Target, a viral glutaredoxin domain-containing protein: MKKSRFKGNTLIGGKLNNIGVNKDLFLIYGASSCPNCEAVKKLLNSKDMQFVYKSFGQDYELQELTDLGVTSRSIPQVFVMGEGNVLKHIGGLMEVVRFLKDS

Starting nanobody: EVQLVESGGGLVQPGRSLTLSCAASGFTSSIPLMGWYRQAPGKQRELVAAIDSGTSSIADSVKGRFTISRDNAKNSIYLQMNSLRPEDTALYYCAAVGSRNGILYWGQGTQVTVSS

Co-folded model of the target and the binder:
């Protein structure tokens, strides 16, 4: 027997209380042969942070970054997901270093 | 209009398995980053697993027991939960990032209760 449908509507039941997120999820836009991209991955791993990595040409095209509001052509471009209703743009390696010190 | 619909939650005995599903609709073209979070009463919401077109990630607390997968034809993700334990009891939320403007969408959640 199939089970009941769980109809979700983010507008009706989507507001969660002020309980924060235990750990953030990082999204890394990078490329092959990118030392700073490897450095970001190593840094996040060293802090037991979870991330997903996208490689240019294989996993995304430039338009995806443009759609997310990124005007820089530098790689990596790192975002964090975990609080609020918008993916937060961190930046590149130095910005990730600063972000992790302030959190 | 973007919608995320979770299903598959329920009451199960320890050691059993469940599969959660999340169907996404209303996204324009690319398959967005999607994932599962869970929140037990009085606890912070925590990441369980995430997946996109490139890689996936799974939290250390469930590695070896939970697996995330994606069906691109159905715009759906699945969380296979094996060897369930009482500490896996939580409200499980599907989350997705829209590829335009980075808006984060959440489902209503589906309850998983692991109890004798």

The site combined target strands (L25, V52, K54, M81), neighboring loops (N22, Q50, D59, N85, L87) and a helix (D67). The nanobody's CDR2 lay along target Q50 to K54, CDR1 met V52, CDR3 reached D67 and M81 to L87, and framework residues extended the interface. Numbering was sequential along each chain. All structures and binding effects here were computed, and confirming them would take experiments.

## Mutant 1

Changing A to E at position 50 and S to K at position 57 was predicted to be strongly deleterious. In CDR2, A50 had rested against target L25, and S57 had hydrogen-bonded to target Q50. No reliable pose emerged. A charge beside leucine was a plausible cause, though neither substitution was tested alone.

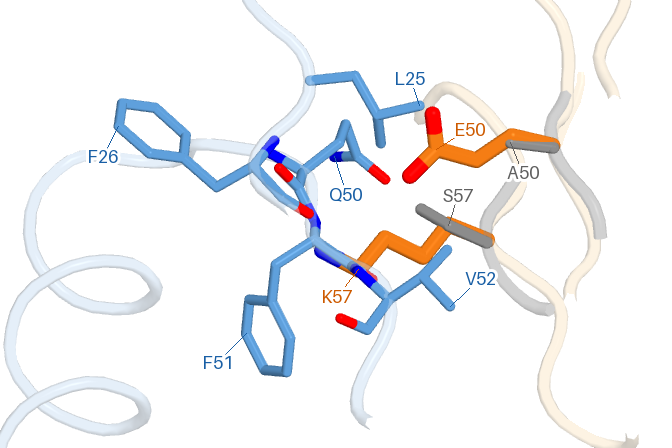
A to E at position 50 and S to K at position 57 overlaid on the earlier pose, with old side chains gray, new ones orange and target residues, including L25 and Q50, blue. Each close-up shows one of several predicted models, with close polar atoms joined by dashes; a bond that most other predictions lack is treated as absent in the text.

## Mutant 2

With D to L at position 52 and N to Q at position 101, the nanobody was predicted to bind more weakly. D52 in CDR2 had touched target V52 and K54, while N101 in CDR3 had shared a backbone hydrogen bond with target D67. The mutant could not be placed confidently, leaving the cause unresolved.

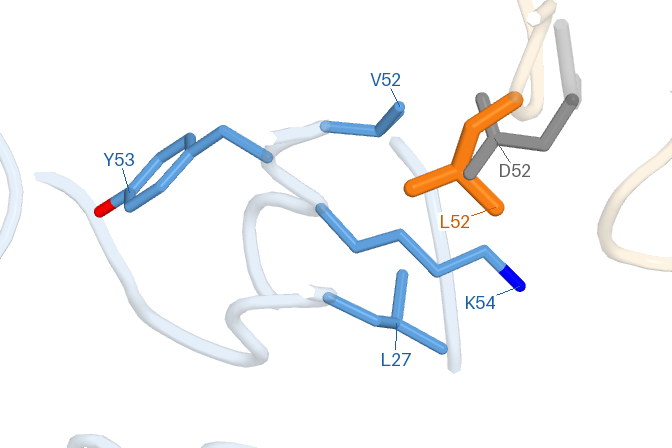
D to L at position 52, beside target V52 and K54.

## Mutant 3

L to I at position 104 had a large positive predicted effect. This CDR3 residue kept its packing against target M81 and N85 and its backbone bond to N85, and added contact with V86. Binder S99 also reached target E64. Isoleucine branches closer to the backbone than leucine, which may have suited this stretch of loop. The mutant became the working design.

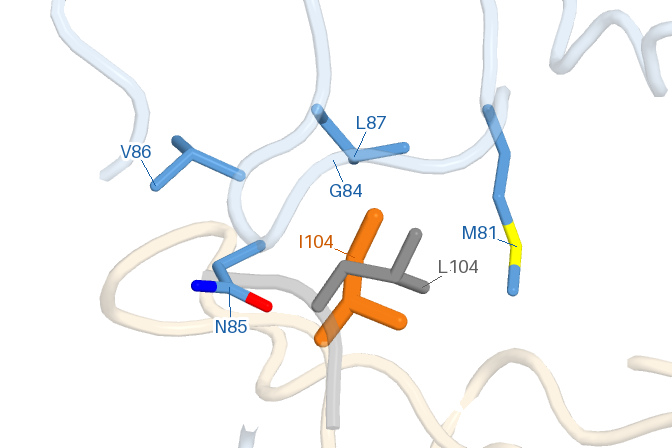
L to I at position 104, with target M81, N85 and V86.

## Mutant 4

I to T at position 104 was predicted to weaken binding greatly. Threonine added a hydrogen bond to the backbone of target N85, but lost V86 as the pose moved. Since threonine branches like isoleucine, nonpolar bulk seemed to matter as well as branching.

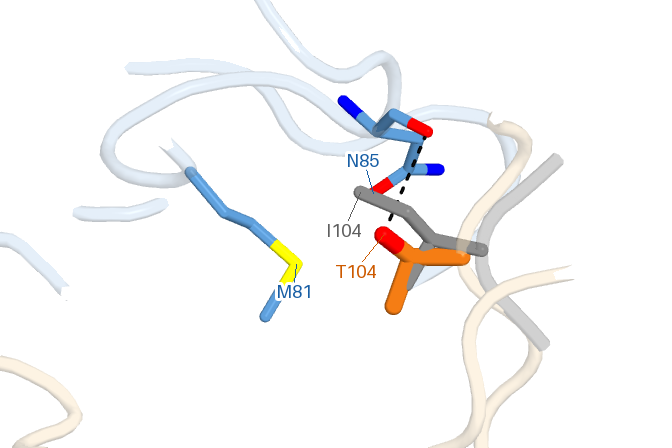
I to T at position 104 near target M81 and N85, with the old binder overlaid on the new pose.

## Mutant 5

The predicted effect of L to W at position 33 with G to L at position 102 was strongly negative. L33 in CDR1 had nestled against target L25 and V52, and G102 in CDR3 had bonded backbone to backbone with target L87. Both substitutions added bulk, and without a dependable pose their effects could not be separated.

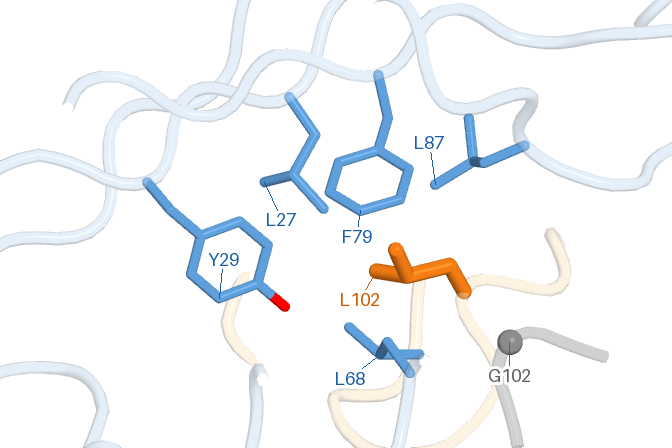
G to L at position 102, among target L68, F79 and L87.

## Mutant 6

A mutant carrying I to M at position 104 and Y to L at position 105 was predicted to bind much more weakly. Position 105 made no lasting contact in either form. Unbranched methionine lost target V86, and binder Y37 and V97 left target M81 as the pose changed. New hydrogen bonds to target E64 and K54 apparently did not compensate.

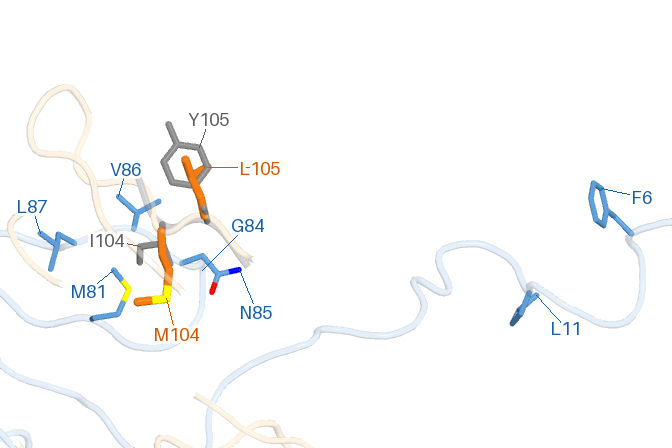
I to M at position 104 and Y to L at position 105, with target M81, N85 and V86.

## Mutant 7

On its own, L to W at position 33 was predicted to be highly deleterious. No convincing pose remained, suggesting that tryptophan was too large for leucine's place against target L25 and V52. This substitution could have sufficed to explain mutant 5.

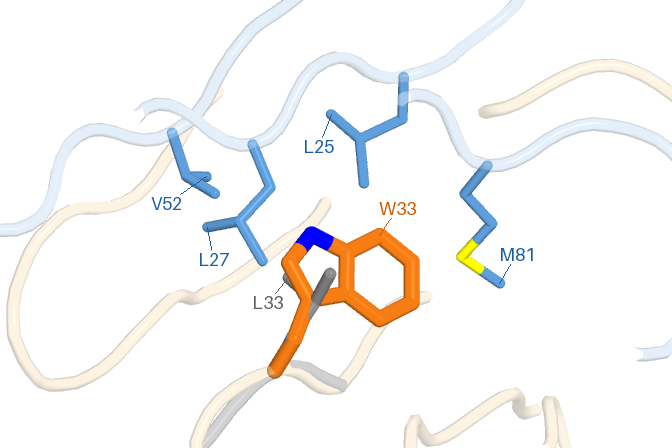
L to W at position 33, overlaid on the earlier pose near target L25 and V52.

## Mutant 8

T to G at position 55 together with G to R at position 102 had a large negative predicted effect. The original residues had hydrogen-bonded to the backbones of target Y53 and L87, respectively, and the mutant found no reliable pose. Glycine might have loosened CDR2, but the pair alone could not establish that.

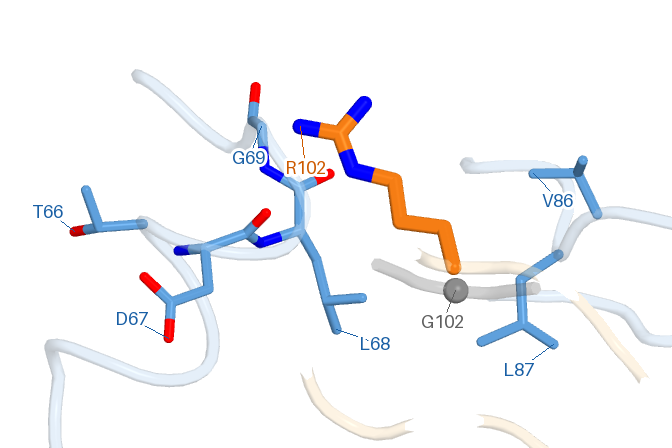
G to R at position 102, overlaid on the earlier pose near target D67, L68 and L87.

## Mutant 9

Combining T to N at position 55, S to T at position 57 and G to R at position 102 was predicted to be strongly beneficial. In an adjusted pose, N55 kept the bond to the target Y53 backbone and added one to D59. T57 still bonded to target Q50 and, with its extra methyl group, packed against F51 and V52. R102 kept its backbone pairing, laid its long side chain against target L68, F79 and L87, and gained a further bond to the L87 backbone.

Arginine was thus tolerated here, which pointed toward G55 as the problem in mutant 8. No single substitution could be credited, and all three entered the working design.

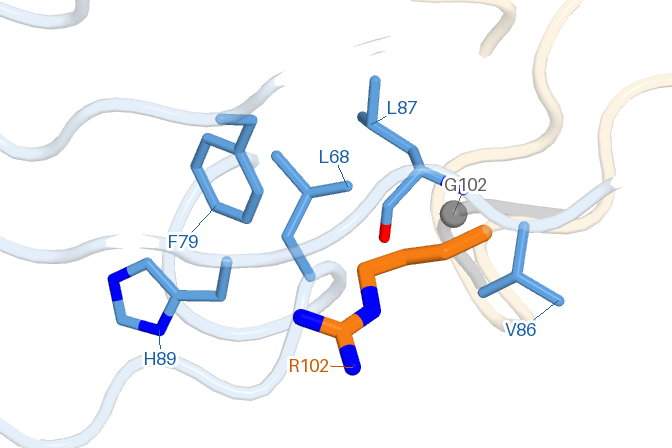
G to R at position 102, with target L68, F79 and L87.

## Mutant 10

Substituting S to G at position 53 and A to L at position 59 gave a negative predicted effect. These CDR2 positions had only grazed target D59 and Q50, respectively. Glycine lost its contact, and leucine gained none. The pose also moved binder D52 near target E64, where like charges may have repelled.

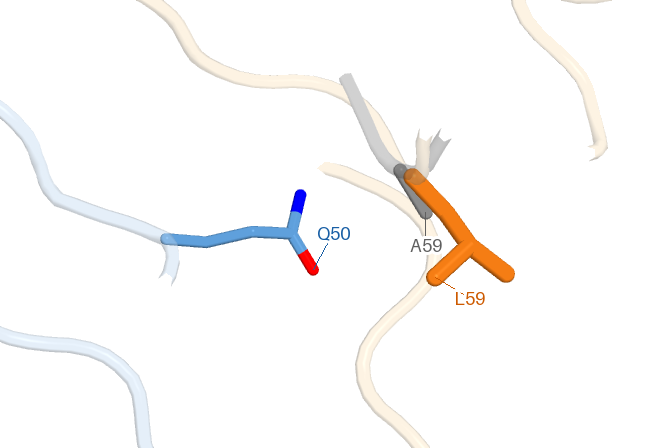
A to L at position 59, beside target Q50.

## Mutant 11

V to T at position 97 was predicted to be deleterious. Either residue at this CDR3 position packed against target L87, so lost contacts did not explain the result. A hydroxyl in place of a methyl probably matched the nonpolar leucine less well.

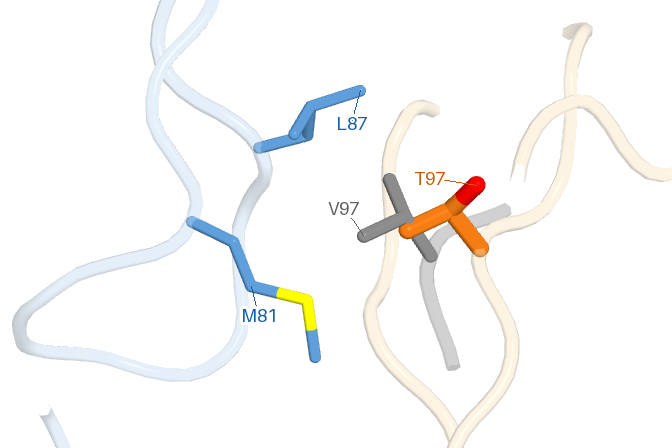
V to T at position 97, with target M81 and L87.

## Mutant 12

P to I at position 32 plus S to L at position 99 was predicted to be about neutral. In CDR1, I32 traded a backbone hydrogen bond with target K54 for glancing contacts. In CDR3, L99 kept target L68 and added D67, while packing elsewhere on target L27 and V21 was lost as the pose moved. Gains and losses may have canceled, and the working design was unchanged.

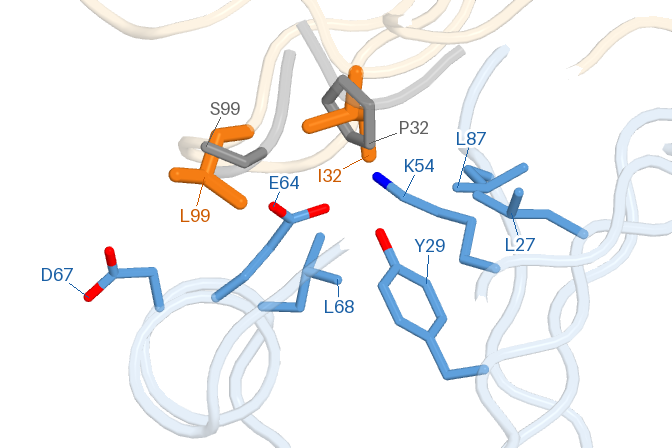
P to I at position 32 and S to L at position 99, with target K54, D67 and L68.

## Mutant 13

With L to F at position 33, N to T at position 55 and S to D at position 99, the nanobody was predicted to bind far more weakly. L33 had contacted target L27 and V52, N55 had bonded to target Y53 and D59, and S99 had touched target L68. No trustworthy pose resulted. Aromatic crowding at position 33, or a new negative charge near target E64 and D67, could have contributed.

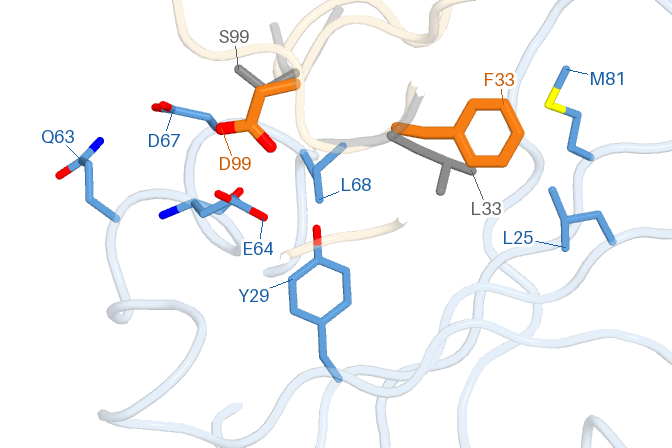
L to F at position 33 and S to D at position 99, overlaid on the earlier pose with target L25, E64, D67 and L68.

## Mutant 14

S to P at position 30 and D to A at position 52 gave a mutant predicted to bind more tightly. P30 in CDR1 packed against target E64, which serine had only brushed. A52 kept target K54 but lost V52. Binder P32 replaced S99 against target L68, and binder S53 bonded to the target D59 backbone. Proline may have steadied its loop, and alanine may have eased repulsion from nearby target acids. Both joined the working design.

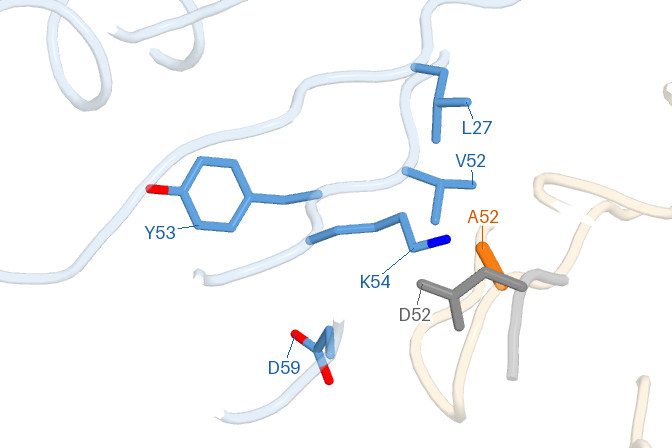
D to A at position 52, with target V52, K54 and D59.

## Mutant 15

For G to V at position 98, the predicted effect was negative. This CDR3 glycine had skimmed target L68, whereas valine made no stable contact. Binder S99 regained L68, but P32 lost target K54 and L68, and L33 lost target V52, suggesting that the added bulk disturbed CDR1.

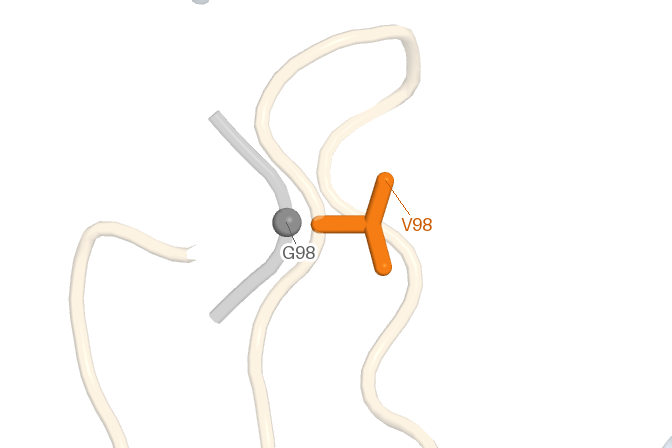
G to V at position 98, with no target residue close enough to draw.

## Mutant 16

I to V at position 58 with I to L at position 104 was predicted to be deleterious. V58 in CDR2 preserved the backbone bond to target Q50. L104 lost target V86, while binder P32 and W106 lost target L68 and M81, respectively. Given mutant 3, the return to leucine was the likelier cause.

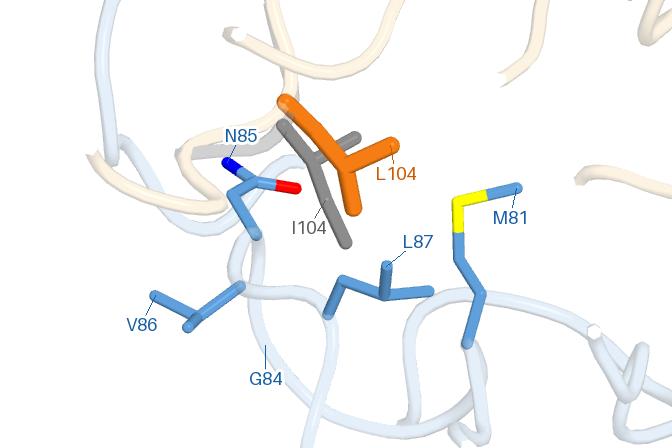
I to L at position 104, with target M81, N85 and V86.

## Final design and target preferences

The best design was mutant 14, predicted to bind far more tightly than the start. It had acquired P30, A52, N55, T57, R102 and I104, and its interface was modelled with confidence.

Final sequence: EVQLVESGGGLVQPGRSLTLSCAASGFTSPIPLMGWYRQAPGKQRELVAAIASGNSTIADSVKGRFTISRDNAKNSIYLQMNSLRPEDTALYYCAAVGSRNRIIYWGQGTQVTVSS

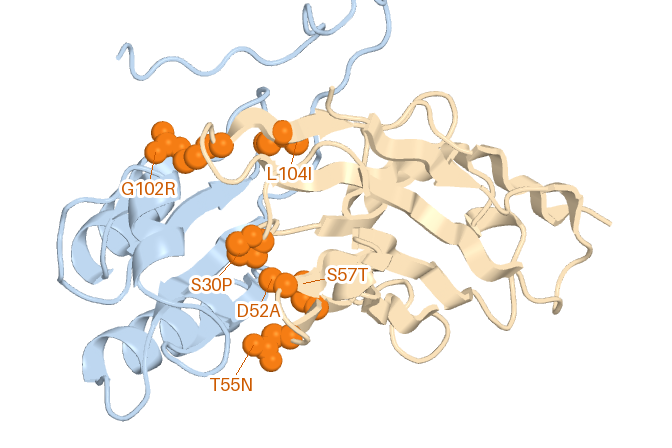
The whole final complex, with the target pale blue, the binder pale orange and side chains that differ from the start as orange spheres.

The predictions most clearly favored isoleucine at binder position 104, where it reached target V86 as well as M81 and N85; leucine, methionine and threonine did not. They also favored nonpolar valine at 97 against target L87, leucine at 33 against target L27 and V52, and glycine at 98.

As a group, hydrogen-bonding N55 and T57 along target Q50 to D59 and a long R102 across target L68, F79 and L87 were favored, as was the pairing of rigid P30 with small, uncharged A52. Backbone bonds to target G20, N22, N85 and L87, and a salt bridge from binder R100 to target D67, supported the modelled interface.

The predictions argued against aromatic bulk at 33, polar threonine at 97 or 104, and valine at 98. Less certainly, because these came only in combinations, they also disfavored charges at 50 and 57 and glycine at 53 or 55.